Side-chain edits in a minibinder against a DUF1684 domain-containing protein

The target, a DUF1684 domain-containing protein from the Bacteroidota/Chlorobiota group: MKSKIVLLLLVLFLVSCGKQYTPEQQKYIASIEQQRKEKDEAMKNDADSPFNQEPKQHFEPLKYFDIDPDFVFKSKLTEFESKDTISVYGTKGEERKVARFGYVTISFQNKNYKMNVYNGTSRSGENYYSLWFTDKTTGEETYGVGRYLDFELNADNNFLYTIDFNLAYSPYCSYSPKYSCAVPTKDDYLDIAVKAGEKNFHN

The starting binder, 71 residues long: MSEEEELEIEKAFQRMFMARLKAAKAELRREFEERGITDPGEQQYGLILLRLFLKHQRDEVQEALIEELKQ

Computed backbone of the complex, before any changes:
């Protein structure tokens, strides 16, 4: 009886050693961890890194929230019928013109939140799409100007986009005064504490 | 001046910046309340602009001091 109790306690201890994830969630978490490791190596070693460009910045590993699968959402893109050009300002004060292309929608705690997708043109003439936001963590646990998500337009109008806040990142201006970053507008605020993705590098 | 000494100066400016920002944010929040500005998106944008204003002031003074000390 005593040896069976000790064995049962050992099994319970092993089973309760951390949060239980499905095999698919474990694979997802491992992939994000690998991406974060690769980003640290790139930030430390690449010549194009904001840490290695002038003025050089002291490198430390980037900081993140724990990976939270509950901050992964699916949405179609709703394209605006009229794509208004708006002014967005860089952190250095320069004006930029971007088009309000459309929006994705996330559902959090029984509320819907629209996130605008903006369209601009690079110096090489290529179209790009930007998704940026501020939230209740902005200027507290996360970069005080907001965070970005990468967005790539899909040709399928019915495409189901993944909006994964575990991939949210601080733009380069958070690391170096060399860079100027688009400042999310008042309409890009999410009234959510988005505790996923990159945290403040500087305290 | 060494890289270590420059880093120490930058840390000092960061501490002063954060202290000034904390006080300025508290004042701006009182102004929002007094003026009836209740939209959280507008409030957040105003706080970002305040942060950027104070950051530019800090960067300018910090750069000037570091350049002076390198001579």
């Amino acid at each position: 009886m005593k040896s069976k109790i000790v064995l049962l306690l050992l099994v319970l201890f092993l089973v309760s050693c951390g949060k239980q994830y499905t095999p698919e969630q474990q694979k997802y978490i491992a992939s994000i961890e690998q991406q974060r490791k690769e980003k640290d190596e790139a930030m430390k070693n690449d010549a194009d890194s904001p840490f290695n460009q002038e003025p050089k910045q002291h490198f430390e590993p980037l900081k993140y929230f724990d990976i939270d699968p509950d901050f992964v959402f699916k949405s179609k893109l709703t394209e605006f019928e009229s794509k208004d050009t708006i002014s967005v300002y860089g952190t250095k004060g320069e004006e930029r013109k971007v088009a309000r292309f459309g929006y994705v929608t996330i559902s959090f705690q029984n509320k819907n939140y629209k996130m605008n997708v903006y369209n601009g043109t690079s110096r090489s003439g290529e179209n790009y799409y930007s998704l940026w936001f501020t939230d209740k963590t902005t200027g507290e646990e996360t970069y005080g100007v907001g965070r970005y998500l990468d967005f790539e337009l899909n040709a399928d109008n019915n495409f189901l986009y993944t909006i994964d806040f575990n991939l949210a990142y601080s733009p380069y201006c958070s690391y170096s005064p060399k860079y100027s970053c688009a400042v999310p507008t008042k309409d890009d605020y999410l009234d959510i504490a988005v505790k996923a993705g990159e945290k403040n590098f500087h305290n | 001046m060494s890289e270590e000494e420059e880093l120490e100066i930058e840390k000092a400016f960061q501490r002063m910046f954060m202290a000034r920002l904390k006080a300025a944010k508290a004042e701006l929040r009182r102004e929002f309340e007094e003026r009836g500005i209740t939209d959280p998106g507008e409030q957040q944008y105003g706080l970002i602009l305040l942060r950027l204003f104070l950051k530019h002031q800090r960067d300018e003074v910090q750069e000037a001091l570091i350049e002076e000390l390198k001579q």

The site consists mostly of target loops. The binder's second helix lies against Thr91, Thr134 to Thr138, Gly144, Val145 and Val183 to Tyr189 of the target, while its first helix reaches target Glu140 and Asn203. All structures and binding changes here come from computation, not measurement. Each variant is made from the baseline, the best design so far, and compared with it.

1. Binder Lys25, on the first helix, forms a salt bridge with target Glu140. Is Lys25Tyr a good or bad idea for binding? A bad one: predicted binding drops sharply. The binder no longer settles into a reliable position, perhaps because a rigid ring fits poorly where a flexible chain meets this loop.

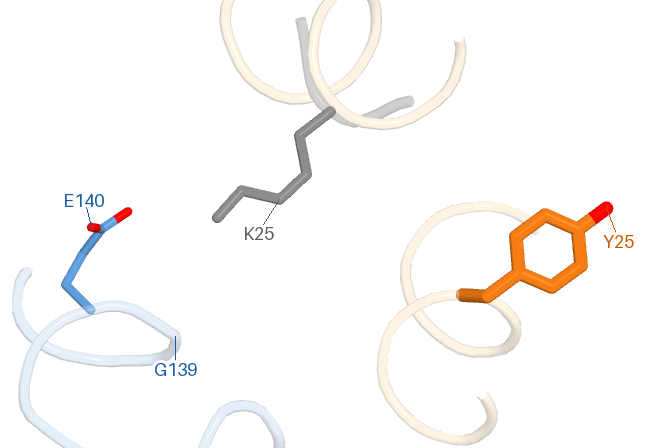
Lys25Tyr overlaid on the baseline pose, with the old side chain gray, the new one orange, and target Gly139 and Glu140 blue. Each close-up shows one of several predicted models, with close polar atoms joined by dashes; the discussion ignores those that don't recur across predictions.

2. Binder Ile48, on the second helix, rests against target Val145, while Lys25 pairs with Glu140. Would Lys25Gln/Ile48Ser strengthen the grip? No, predicted binding stays roughly where it was. The salt bridge goes, but binder Ser48 and Arg51 hydrogen-bond to the target backbone at Gly144, and binder Lys55 does so at Cys173. These bonds may offset the losses.

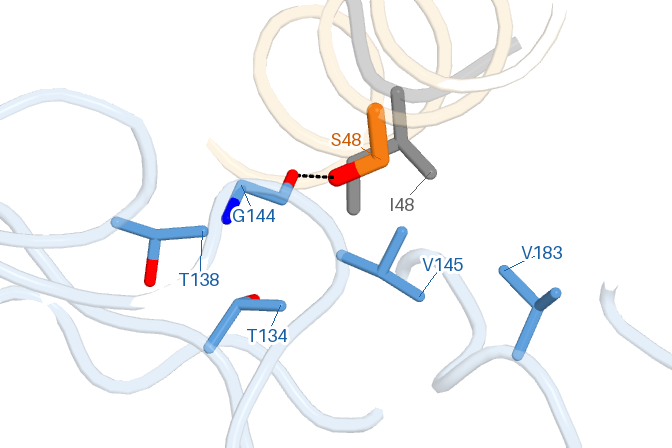
Ile48Ser with target Thr134, Thr138, Gly144, Val145 and Val183.

3. How would Lys25Arg/Ile48Phe, at the same contacts with target Glu140 and Val145, change the interaction? It is predicted to weaken it greatly. No dependable binding arrangement emerges. Arginine keeps the positive charge, so crowding by phenylalanine is the likelier cause, though this variant cannot separate the edits.

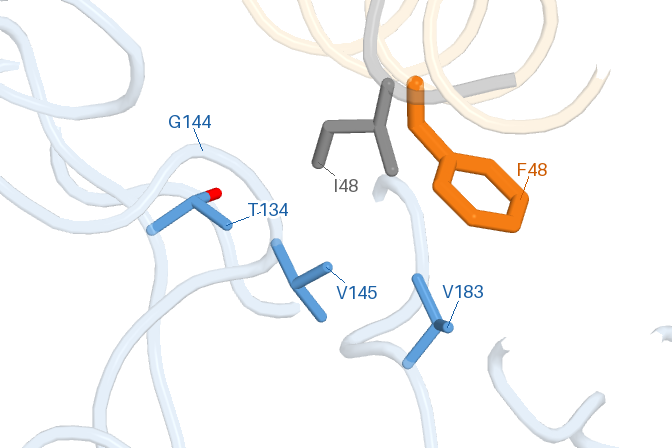
Ile48Phe with target Thr134, Gly144, Val145 and Val183.

4. Binder Pro40, at the start of the second helix, lies against target Tyr189. Is binding lower or higher after Pro40Phe? Much lower, by prediction. The binder docks differently, with Phe40 against target Thr91 and Val145, suggesting that the original arrangement cannot readily accommodate the large ring.

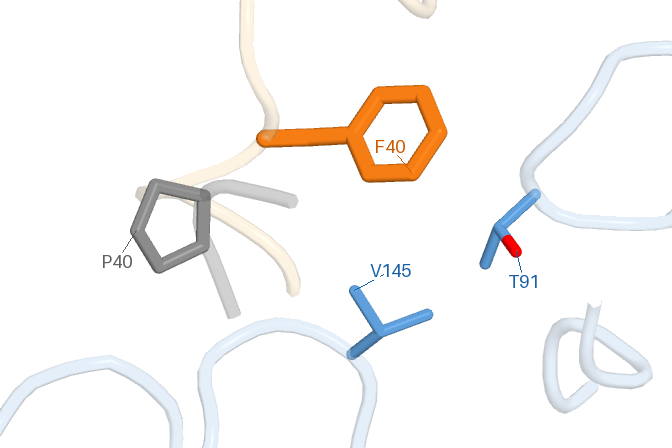
Pro40Phe with target Thr91 and Val145, the old binder overlaid on the variant's pose.

5. Binder His56, farther along the second helix, hydrogen-bonds to the backbone of target Thr91. His56Arg: good idea or bad? Neither, really, as modelled binding holds steady. Arginine only grazes Thr91, so that hydrogen bond probably contributes little.

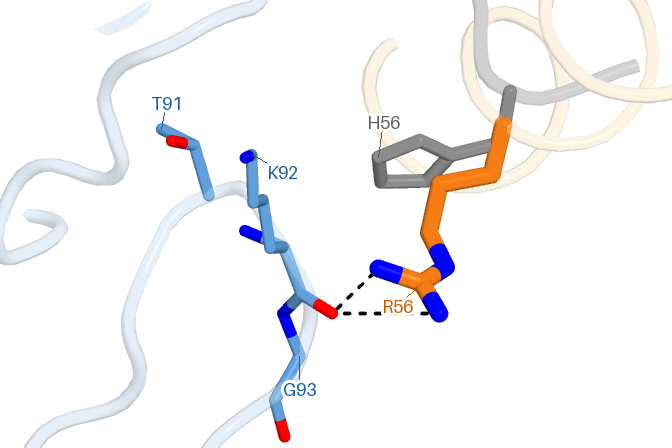
His56Arg with target Thr91, Lys92 and Gly93.

6. Binder Met18 brushes target Asn203 from the first helix, and Arg51 leans on target Gly144 from the second. Would Met18Phe/Arg51Gln tighten the binder's hold? No, it greatly weakens the predicted grip. The binder shifts, and neither new residue keeps a steady contact. Losing the packing over Gly144 may matter, but either edit could be responsible.

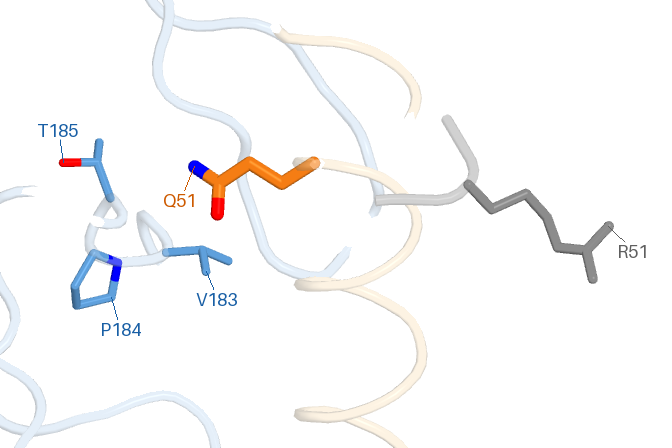
Arg51Gln with target Val183, Pro184 and Thr185, the old binder overlaid on the variant's pose.

7. Binder Gln14, on the first helix, hydrogen-bonds to the backbone of target Asn203. How would Gln14Leu change the interaction? It would weaken it severely, according to the prediction, leaving the binder's placement uncertain. Leucine's side chain cannot form hydrogen bonds, so this baseline may depend on a polar tether to the end of the target chain.

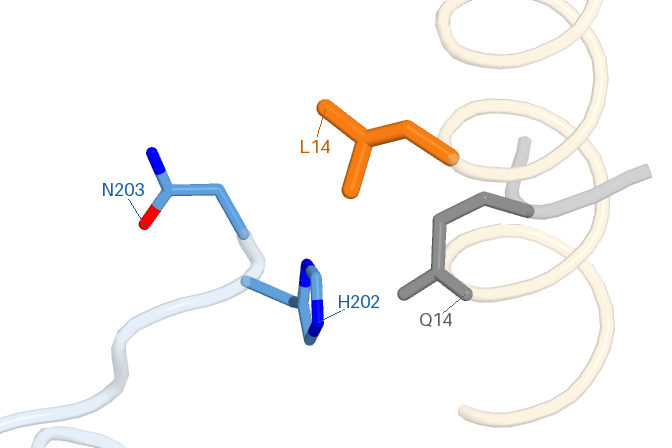
Gln14Leu overlaid on the baseline pose, with target His202 and Asn203.

8. Binder Glu10, on the first helix, has no lasting target contact, and Arg51 lies on target Gly144. Is binding lower or higher after Glu10Arg/Arg51Tyr? Higher, as computed, and both edits enter the baseline. Tyr51 spreads across target Tyr143, Gly144 and Val145, while Arg10 finds no steady partner. Binder Ile48 also reaches Val183, though Gln44 loses its hydrogen bond to target Asp135. A flat ring covering the glycine-containing loop plausibly explains the gain, but a contribution from the charge reversal cannot be excluded.

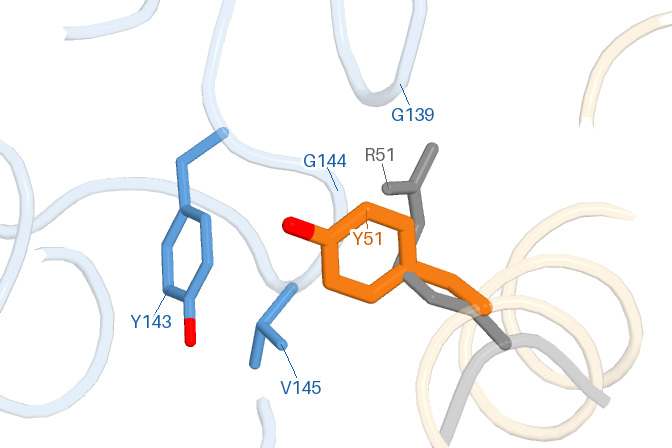
Arg51Tyr with target Gly139, Tyr143, Gly144 and Val145.

9. Binder Ile48 now touches target Val145 and Val183. Is Ile48Leu a good or bad idea? Neither: predicted affinity holds steady. Leucine meets the same valines, as might be expected from its similar size and hydrophobicity. Elsewhere, binder Asp59 and Glu63 reach target Pro177, while Gln44 leaves target Thr134.

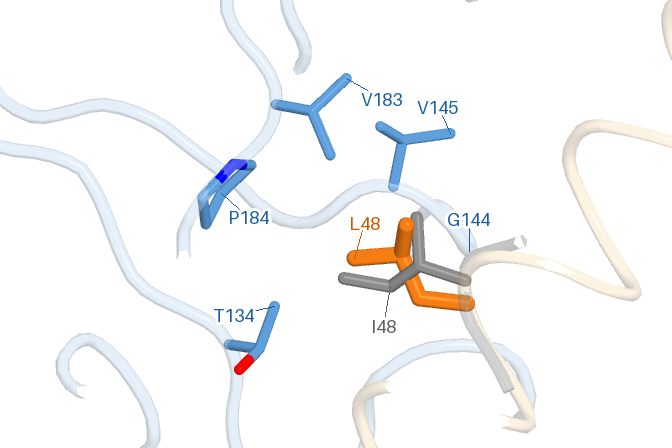
Ile48Leu with target Thr134, Gly144, Val145, Val183 and Pro184.

10. Binder Leu21, on the first helix, skims target Gly139, and Pro40 rests on target Tyr189. Would Leu21Gln/Pro40Glu strengthen the grip? No, computed binding stays about level. Both contacts persist, and binder Lys55 gains a hydrogen bond to the Cys173 backbone. Glu40 also sits near target Asp191, where repulsion between like charges may cancel any benefit.

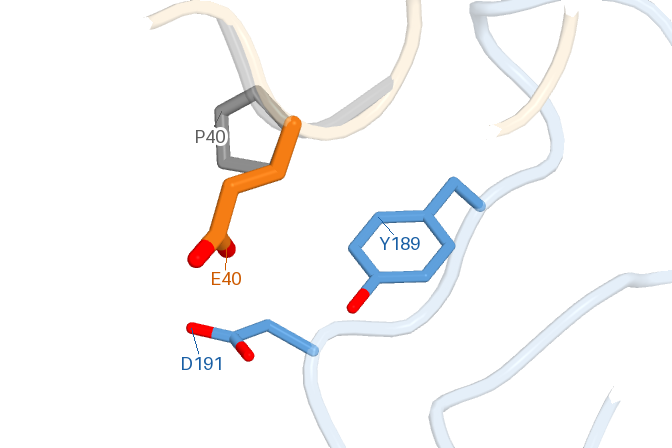
Pro40Glu with target Tyr189 and Asp191.

11. Binder Met18 has no stable target contact in this baseline. How would Met18Tyr change the interaction? It likely wouldn't, by prediction. Tyrosine just brushes target Asn200 and His202, and binder Gln14 settles against His202. These peripheral contacts seem too light to matter.

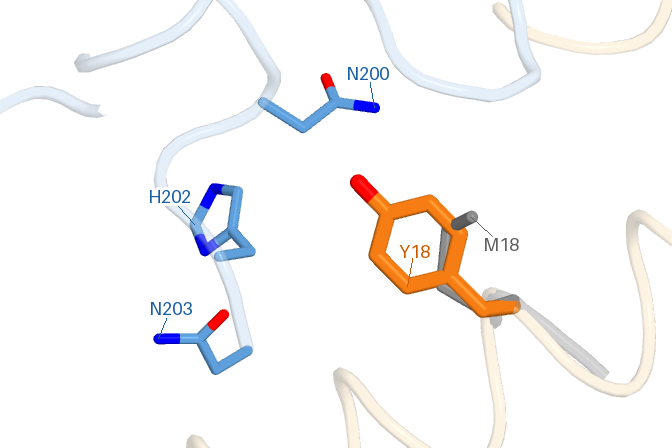
Met18Tyr with target Asn200, His202 and Asn203.

12. Binder Ile48 sits against target Val145 and Val183. Is binding lower or higher after Ile48Thr? Neither; it is predicted to be essentially the same. Threonine keeps the Val145 contact and hydrogen-bonds to the backbone of target Gly144, apparently trading some hydrophobic packing for a polar bond of similar worth.

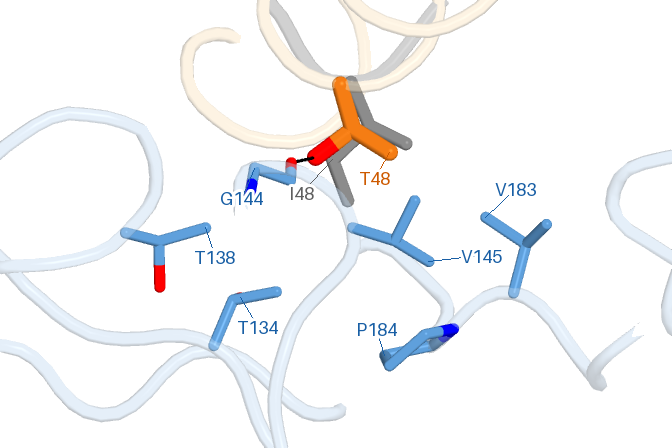
Ile48Thr with target Thr134, Thr138, Gly144, Val145, Val183 and Pro184.

13. Binder Leu52, midway along the second helix, presses on target Thr91 and Val145. Leu52Ala: good idea or bad? Good: predicted affinity rises, and this variant becomes the baseline. Alanine retains the Thr91 contact, binder Ile48 extends to target Thr134 and Pro184, and Gln44 regains its bond to the Asp135 backbone. The smaller side chain probably lets the helix seat more snugly.

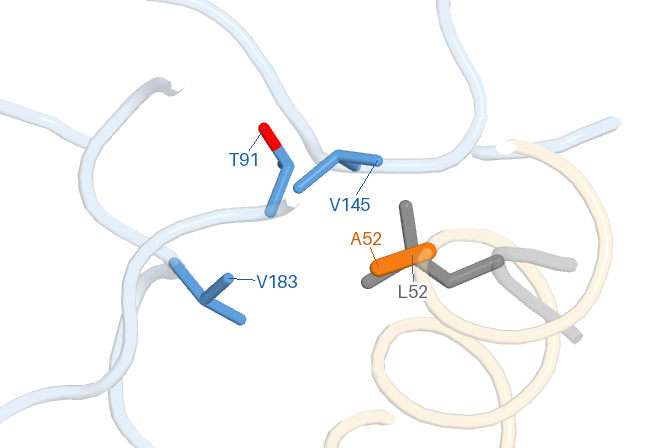
Leu52Ala with target Thr91, Val145 and Val183.

14. Binder Lys25 now bonds to the backbone of target Gly139 as well as pairing with Glu140. Would Lys25Arg strengthen the hold? No, modelled binding stays roughly where it was. Arginine loses the backbone bond but keeps the salt bridge. Although the baseline differs, this tolerance points toward Ile48Phe as the trouble in variant 3.

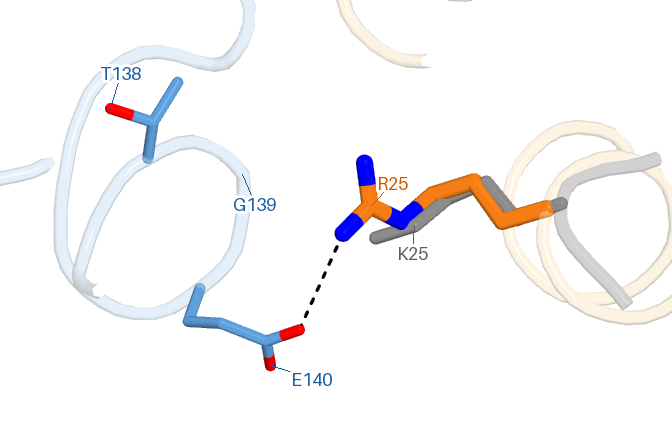
Lys25Arg with target Thr138, Gly139 and Glu140.

15. Binder Arg10 lightly touches target Pro55, Lys56, Gln57 and Pro177, and Ala52 rests on target Thr91. How would Arg10Tyr/Ala52Tyr change the interaction? It is expected to weaken it greatly. No trustworthy complex forms in the model. A large ring at position 52 could wedge the surfaces apart, consistent with the gain from alanine, though neither edit is tested alone.

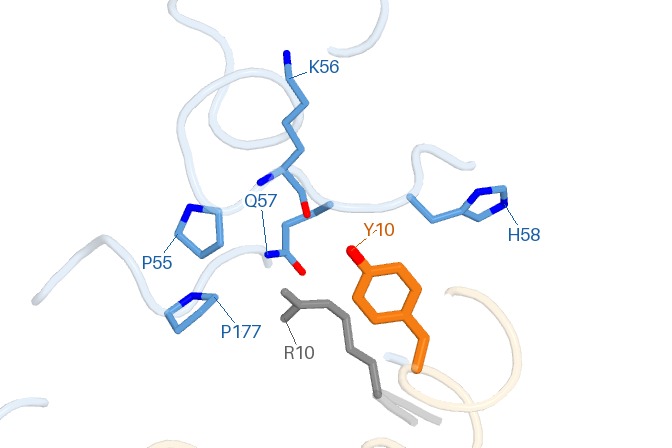
Arg10Tyr overlaid on the baseline pose, with target Pro55, Lys56, Gln57, His58 and Pro177.

16. Binder Gly41, early in the second helix, grazes target Lys186 and Tyr189, while His56 now lies against target Lys92. Is binding lower or higher after Gly41Ala/His56Arg? Neither; the prediction hardly moves. Ala41 nestles against Lys186 and Tyr189, and Arg56 adds a hydrogen bond to the Lys92 backbone. Binder Tyr45 loses contact with target Pro184, which may balance these additions.

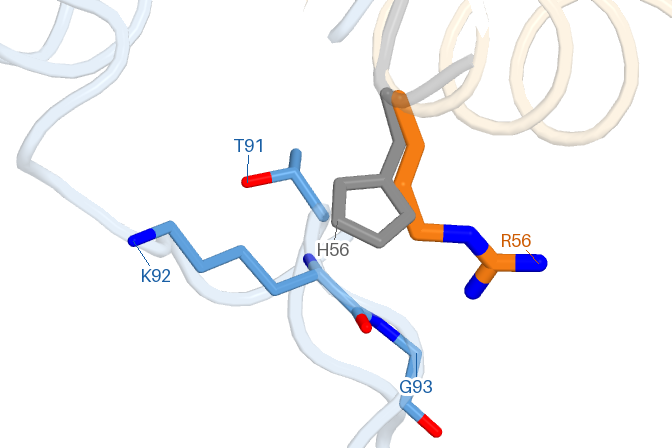
His56Arg with target Thr91, Lys92 and Gly93.

17. Binder His56 meets target Lys92, and Asp59, a helical turn later, meets target Pro177. Is His56Tyr/Asp59Gly a good or bad idea? Bad, with a steep drop in predicted binding. Tyr56 stays on Lys92, but Gly59 scarcely reaches Pro177, and binder Lys55 swaps its Cys173 hydrogen bond for contact with target Tyr143. Glycine may both remove packing and loosen the helix, although tyrosine could share the blame.

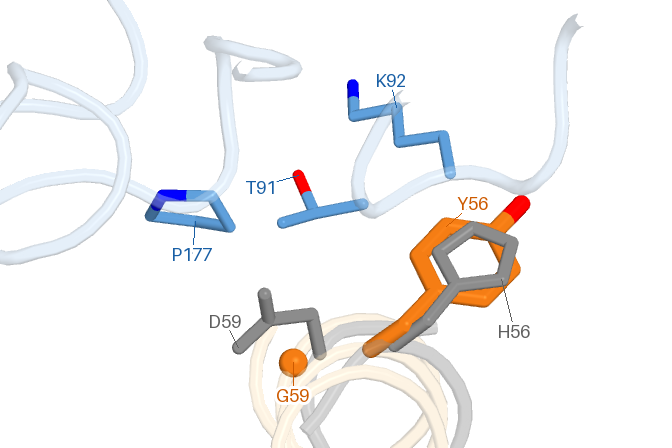
His56Tyr/Asp59Gly with target Thr91, Lys92 and Pro177.

18. Binder Tyr51 covers target Tyr143, Gly144 and Val145. Would Tyr51Ile strengthen the grip? No, predicted binding weakens. Isoleucine keeps only Gly144. Binder Gln44 and Ile48 lose target Thr138 and Val145 respectively, though Lys55 gains packing against Cys173. This single edit supports the idea that a broad ring suits the loop better than a short, branched chain.

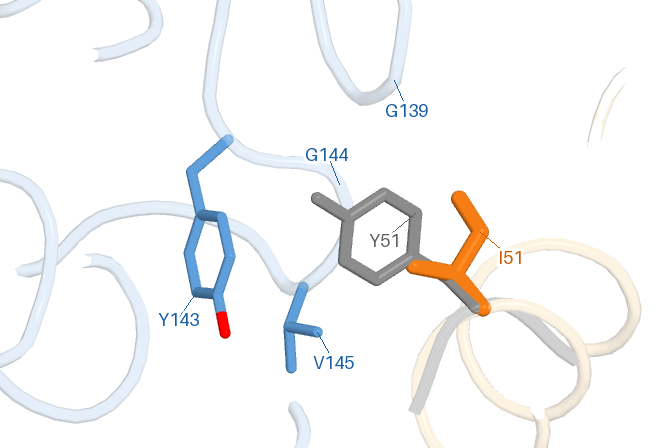
Tyr51Ile with target Gly139, Tyr143, Gly144 and Val145.

The best design overall is variant 13, which carries Glu10Arg/Arg51Tyr/Leu52Ala. It is predicted to bind far better than the starting binder, and its interface is modelled with confidence.

Its sequence: MSEEEELEIRKAFQRMFMARLKAAKAELRREFEERGITDPGEQQYGLILLYAFLKHQRDEVQEALIEELKQ

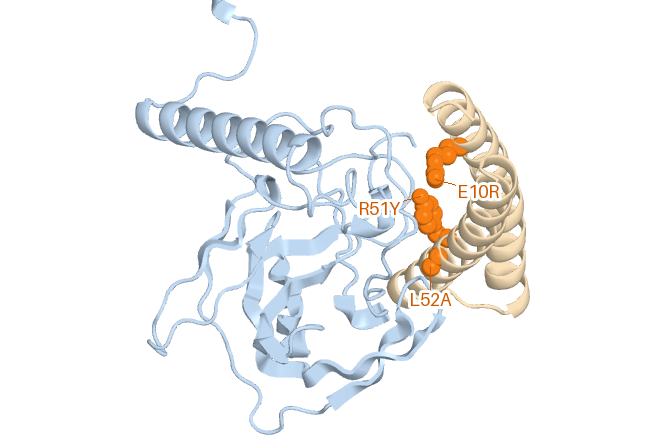
The whole final complex, with the target pale blue, the binder pale orange and the side chains that differ from the start as orange spheres.

The predictions favor a binder whose second helix sits closely against the target's loops. At its center, they prefer tyrosine at binder position 51, over target Tyr143 to Val145, beside a small alanine at 52, facing target Thr91. Binder position 48 accepts isoleucine, leucine or a small hydroxyl-bearing residue that can bond to the Gly144 backbone.

Around this center, binder Gln44 bonds to the Asp135 backbone, Tyr45 covers target Pro184 to Lys186, Glu42 pairs with target Lys186, and Pro40 meets target Tyr189. Farther along, binder Lys55 bonds to the Cys173 backbone, histidine or arginine at 56 meets target Lys92, and Asp59 and Glu63 rest on target Pro177. Positions 42, 44, 45, 55 and 63 are never varied, so their preferences remain open. On the first helix, a flexible polar residue such as lysine or arginine suits position 25, opposite target Glu140.

The predictions disfavor tyrosine at binder position 25, phenylalanine at 40, leucine at 14 and isoleucine at 51. Less certainly, because the evidence comes from paired edits, they also argue against aromatic bulk at 48 or 52, glutamine at 51 and glycine at 59.